# Side-chain changes in a minibinder against a RimI-like acetylase

The target was the ribosomal protein S18 acetylase RimI-like enzyme from Actinomycetota.

Target sequence: MTAIPSPVAREEVRVRPRRPADVAPLGEVLAAQQPASGYPHRWPLPYPVAEFVVRADEEAAWVAEVAGRPVGHVSVTTVRDDRHGAIWSAGSGRPVAELGCVSVLFVAPDVQGRGVGGLLLDTAVAHLRSTGRTPVLDVDRHDGVAHAVYLHKGWRVVGEARFEWQHPGAPPARMLVLP

Starting binder sequence: VTPEDARAWRELRRIVRRAQELRANPGSTAGQRRRALAALRAFLRRNPQFIEWAYHDRFSDDF

All structures were computed, and the effect of each mutation was inferred from the predicted interface rather than measured.

## The third helix and its neighbours

Round 1 tested D57->E in the binder's third helix. The aspartate had rested against target A56 and hydrogen-bonded to its backbone, close to the like charge of the target's own D57. The mutant was predicted to outperform the starting design and became the incumbent. The glutamate only grazed target A56, while binder H56 and F63 lost their packing against target W165 and E164, respectively. Reduced repulsion may have outweighed those losses, since position 57 no longer crowded target D57 and binder D61 no longer lay near target D82.

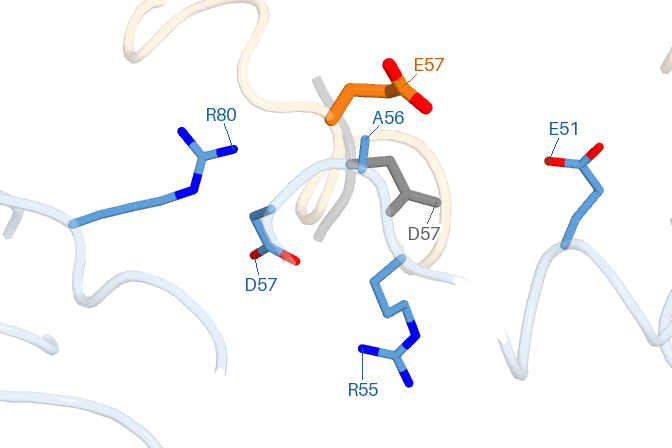
Binder D57->E beside target A56 and D57, with the old side chain gray, the new one orange and target residues blue. These views use one predicted model apiece and draw its polar contacts as dashes; some don't hold up in repeat predictions, and the text doesn't count them.

Round 2 combined W9->N/H56->K. Binder W9, in the first helix, had covered target Y47, P48 and E51, while H56 had packed against and hydrogen-bonded to target R55 and D57. Relative to the incumbent, the pair greatly weakened the predicted association. No reliable pose emerged. Losing an aromatic surface or placing lysine near an arginine could each have contributed.

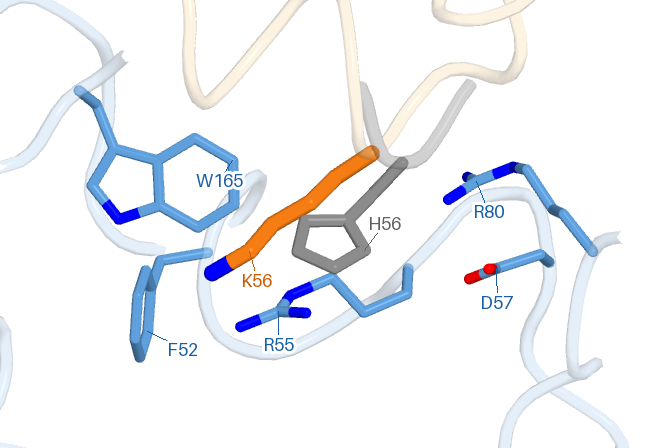
Binder H56->K with target R55, D57 and W165.

Round 3 made H56->A alone, removing the ring that had met target R55 and D57. This variant was expected to bind far more weakly than the incumbent. Alanine still touched target R55, but the hydrogen bonds disappeared, including a backbone-to-backbone bond with target D57. The histidine probably both supplied polar contacts and held the local backbone in place.

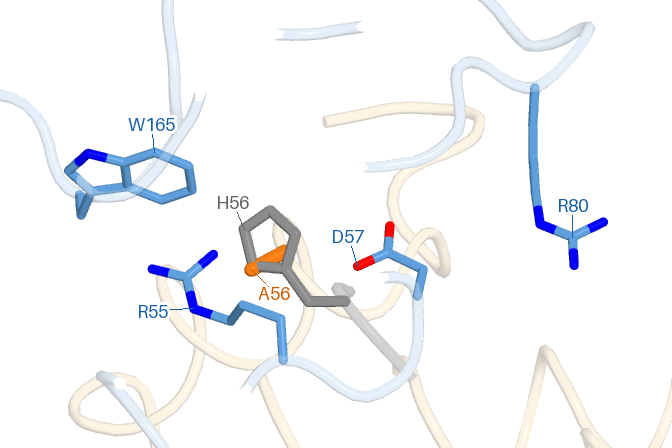
Binder H56->A with target R55, D57 and R80.

Round 4 introduced Q49->Y/E52->W. Binder Q49 had lain against target R42 and P46, and E52 against target W165. The pair was predicted to underperform the incumbent by a wide margin. The binder could not be placed with confidence, so crowding by two large rings remained only a possible explanation.

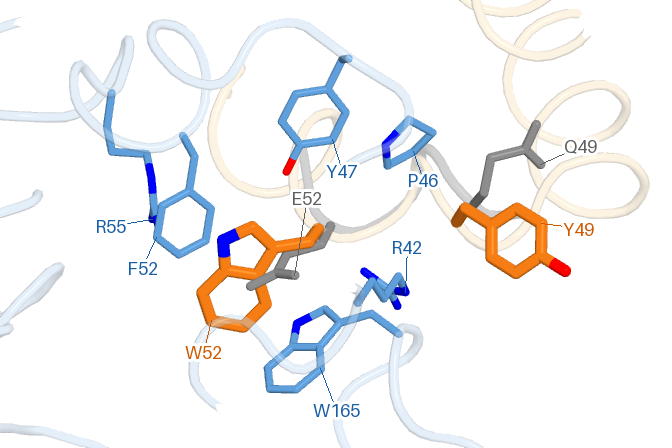
Binder Q49->Y/E52->W with target R42, P46, Y47 and W165.

## The target's P46 loop and the binder's tail

Round 5 tried F50->D/F63->Y. Binder F50 had sat on target P46 and Y47, whereas the terminal F63 had no consistent partner. Compared with the incumbent, the mutations sharply weakened the modelled association and left no dependable pose. Putting a carboxylate against a largely nonpolar patch seemed the likelier cause, although neither change was tested alone.

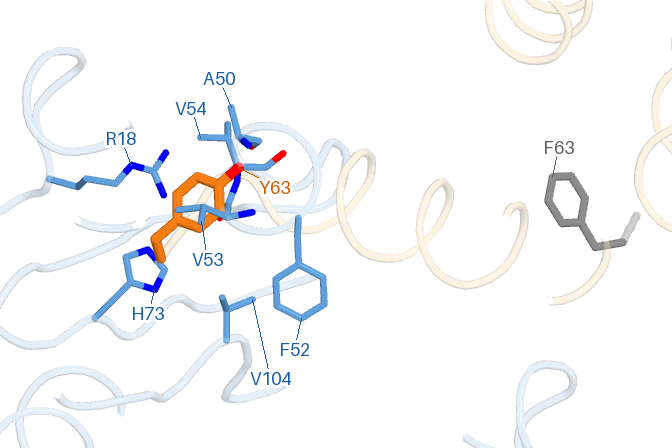
Binder F63->Y, overlaid on the earlier design's pose, with target F52, V53 and V54.

Round 6 paired D5->F/R58->H. Binder D5 had touched target P46, and R58 had lain along target D57 and T78, hydrogen-bonding to the threonine. Much weaker binding than the incumbent's was predicted. The pose was uncertain; phenylalanine may have been too bulky beside the proline, or histidine too short to stand in for arginine.

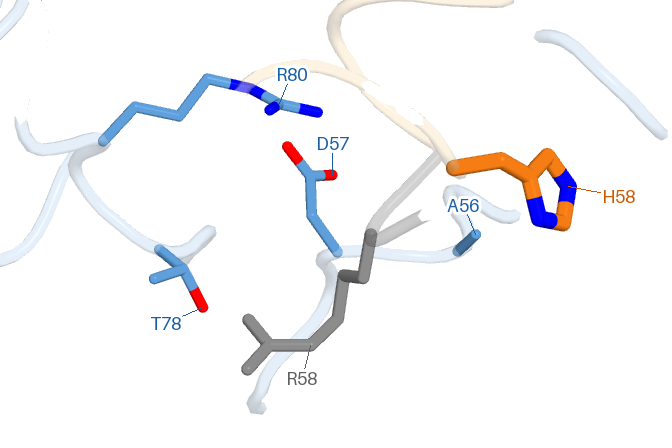
Binder R58->H, overlaid on the earlier design's pose, with target D57 and T78.

Round 7 made the single mutation R58->I, replacing the same arginine beside target D57 and T78. In the prediction, it underperformed the incumbent. Both contacts vanished, and the residue instead made a backbone hydrogen bond with target R80. A long, positive hydrogen-bond donor apparently suited this acidic, polar spot better than a branched hydrocarbon.

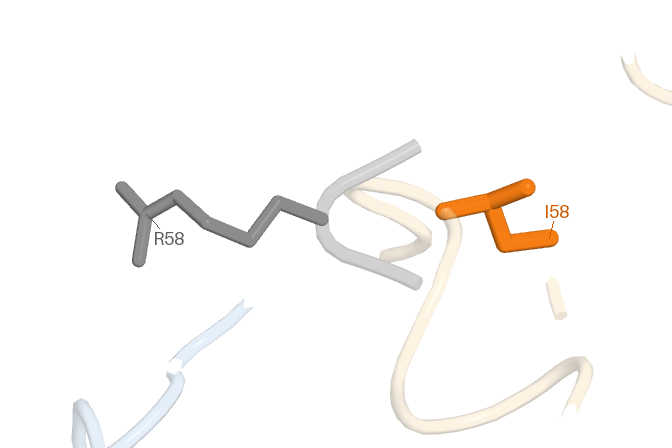
Binder R58->I, with the old binder overlaid on the new pose.

## Around target Y47, E51 and R55

Round 8 tested Q49->Y/H56->Y, altering the binder's contact with target R42 and P46 and its hydrogen bonds to target R55 and D57. Relative to the incumbent, the computed association was much weaker. Binder Y49 touched only target R42. Binder Y56 kept its contacts with target R55 but held target D57 only through the backbone. Target E51 also lost its salt bridge with binder R13 and its packing with binder W53, suggesting that the larger side chains had shifted the binder.

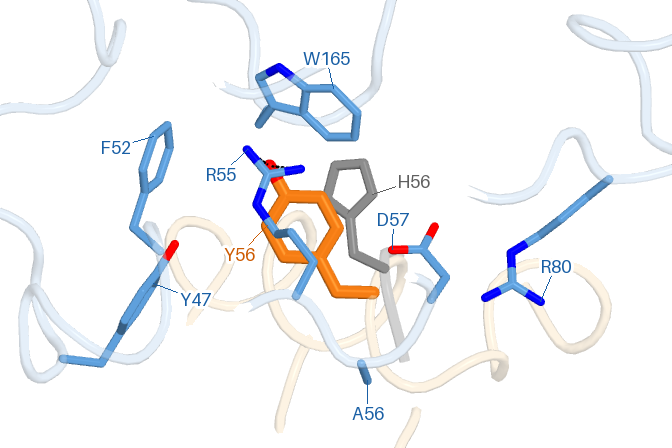
Binder H56->Y with target R55, A56 and D57.

Round 9 brought in W53->S/H56->E. Binder W53 had pressed against target Y47 and E51, and H56 against target R55 and D57. The variant was expected to bind far less well than the incumbent. It gave no trustworthy pose, but serine presumably left a gap, and glutamate may have been repelled by target D57.

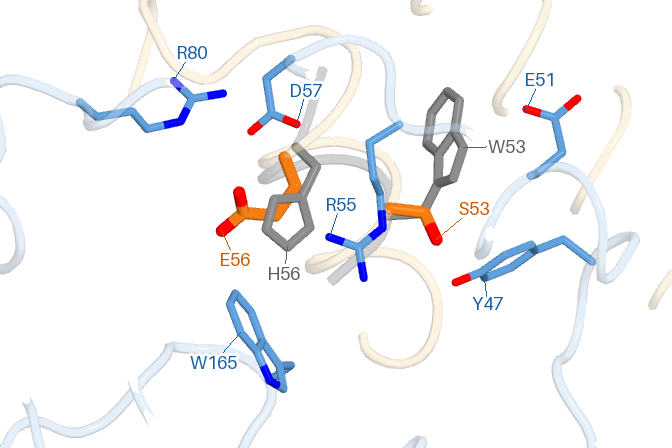
Binder W53->S/H56->E, overlaid on the earlier design's pose, with target Y47, E51, R55 and D57.

Round 10 examined W9->F/D61->F. Binder W9 had covered target Y47, P48 and E51, while D61 had only brushed target R80. The pair was predicted to outperform the incumbent and was carried forward with D57->E. Binder F9 kept the same partners, so a smaller ring appeared sufficient, and F61 lightly touched target E164. Elsewhere, binder W53 stopped packing against target E51, and binder E57 came near that like charge. These contacts did not readily explain the gain, and neither mutation could be credited alone.

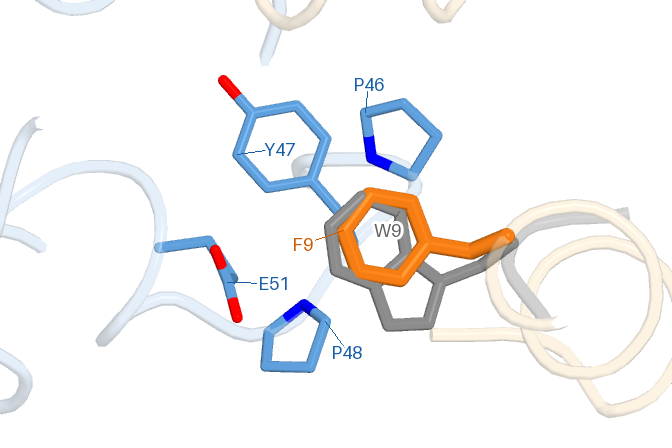
Binder W9->F with target Y47, P48 and E51.

## The binder's two ends

Round 11 applied S60->G/F61->I to tail residues that had both skimmed target E164. Against the new incumbent, this weakened the predicted association. Neither replacement kept a stable contact with the target. Glycine may have loosened the tail, or the lost ring may have mattered more than its light contact suggested.

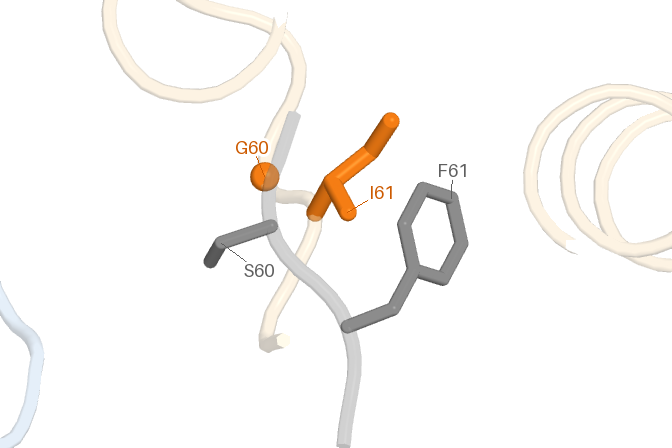
Binder S60->G/F61->I, with the old binder overlaid on the new pose.

Round 12 tested V1->F/E57->V. Binder V1 had rested on target P46 and Y47, and E57 had been near the negative charge of target E51. Weaker binding than the incumbent's was expected. Yet binder F1 added a contact with target P48, and V57 removed the charge and settled against target A56. The contacts therefore did not account for the decline.

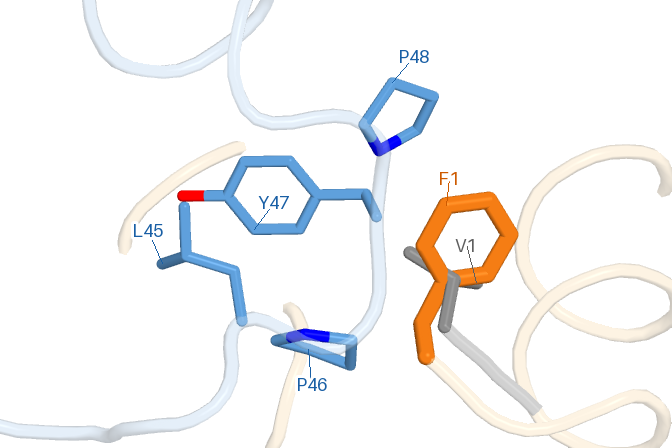
Binder V1->F with target P46, Y47 and P48.

Round 13 tried V1->Y/F59->E, changing the same valine on target P46 and Y47 along with a phenylalanine that had no lasting target contact. The pair was predicted to fall behind the incumbent. Binder Y1 also reached target P48, E59 found no steady partner, and E57 no longer sat near target E51. Again a ring at position 1 accompanied a poorer result despite added contact, though a second mutation obscured the cause both times.

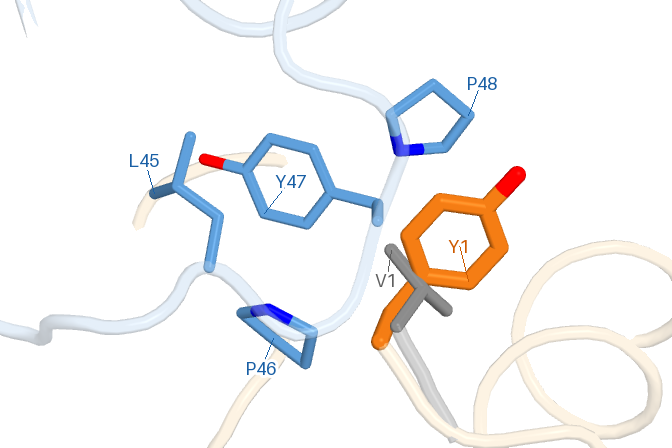
Binder V1->Y with target L45, P46, Y47 and P48.

## The third helix between target Y47 and R80

Round 14 combined W53->E/R58->Y. Binder W53 had leaned on target Y47 and hydrogen-bonded to target E51, while R58 had touched target D57 and hydrogen-bonded to target T78. Relative to the incumbent, the modelled association weakened greatly. No pose was credible enough to interpret. Both changes made the binder more negative near target carboxylates, which plausibly compounded the loss of the indole.

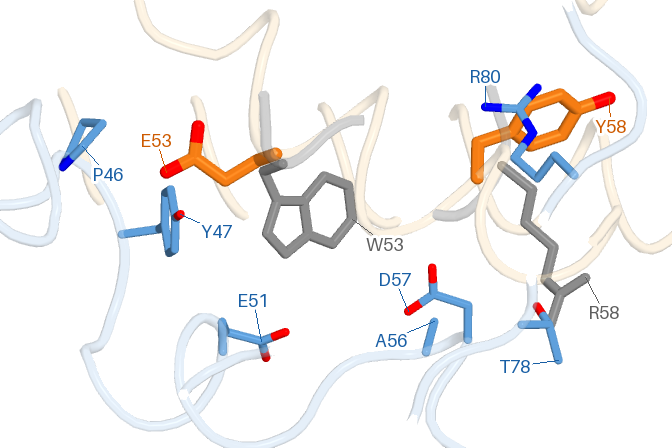
Binder W53->E/R58->Y, overlaid on the earlier design's pose, with target Y47, E51, D57 and T78.

Round 15 introduced E52->D/Y55->H. Binder E52 had touched target W165. Binder Y55 had lain against target F163 and W165, with hydrogen bonds to target D82 and H84 and a backbone hydrogen bond with target R80. The variant was expected to bind more strongly than the incumbent and replaced it. Binder D52 kept target W165 and gained packing and a hydrogen bond with target Y47. Binder H55 gave up target D82, H84 and F163, retained W165, and added packing and another hydrogen bond with R80. Binder S60 also gained a hydrogen bond to target E164. The shorter side chains may have seated the helix more snugly, though their separate effects were unknown.

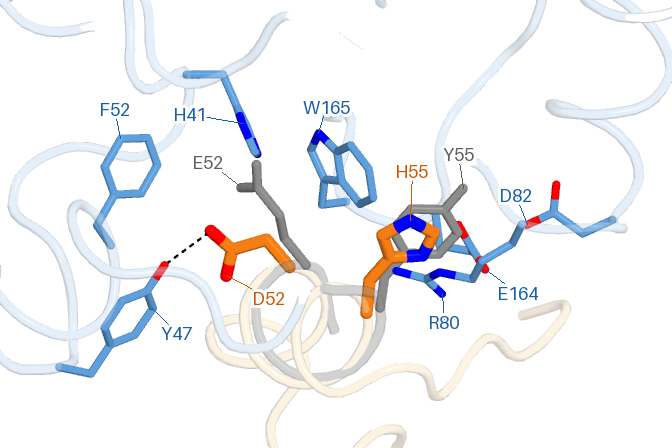
Binder E52->D/Y55->H with target Y47, R80, D82 and W165.

## The interface as a whole

The best design carried W9->F/E52->D/Y55->H/D57->E/D61->F. It was predicted to be far better than the start, with a confidently modelled interface.

Final binder sequence: VTPEDARAFRELRRIVRRAQELRANPGSTAGQRRRALAALRAFLRRNPQFIDWAHHERFSFDF

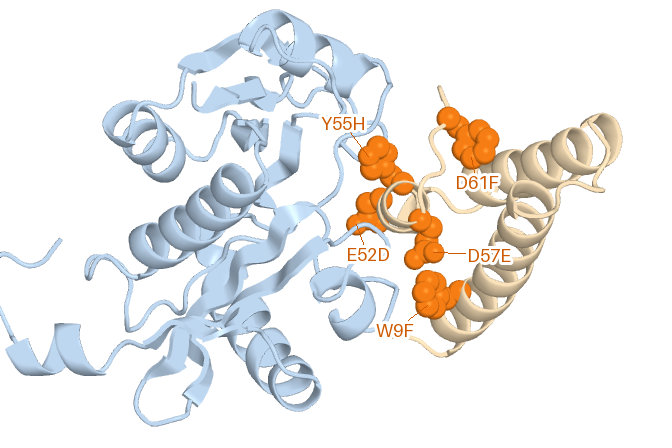
The final complex, with the target pale blue, the binder pale orange and side chains that differ from the start as orange spheres.

The predictions favored a binder that covered the target's P46, Y47 and P48 loop with aromatic side chains at positions 9, 50 and 53, flanked by V1, D5 and Q49. At the edge of that patch, target E51 took a salt bridge from binder R13 and a hydrogen bond from binder W53.

On the polar side, the clearest preference was for histidine at binder position 56, against target R55. Glutamate was preferred to aspartate at 57, and arginine to isoleucine at 58, although R58 was not among the final contacts. Binder D52 and H55 were favored as a pair, spanning target Y47, R80 and W165, with binder I51 and S60 adding contacts around target E164.

The predictions argued against replacing H56 and, on the evidence of paired mutations only, against small polar or acidic residues at 9, 50 and 53 and large rings at 1, 5, 49 and 52.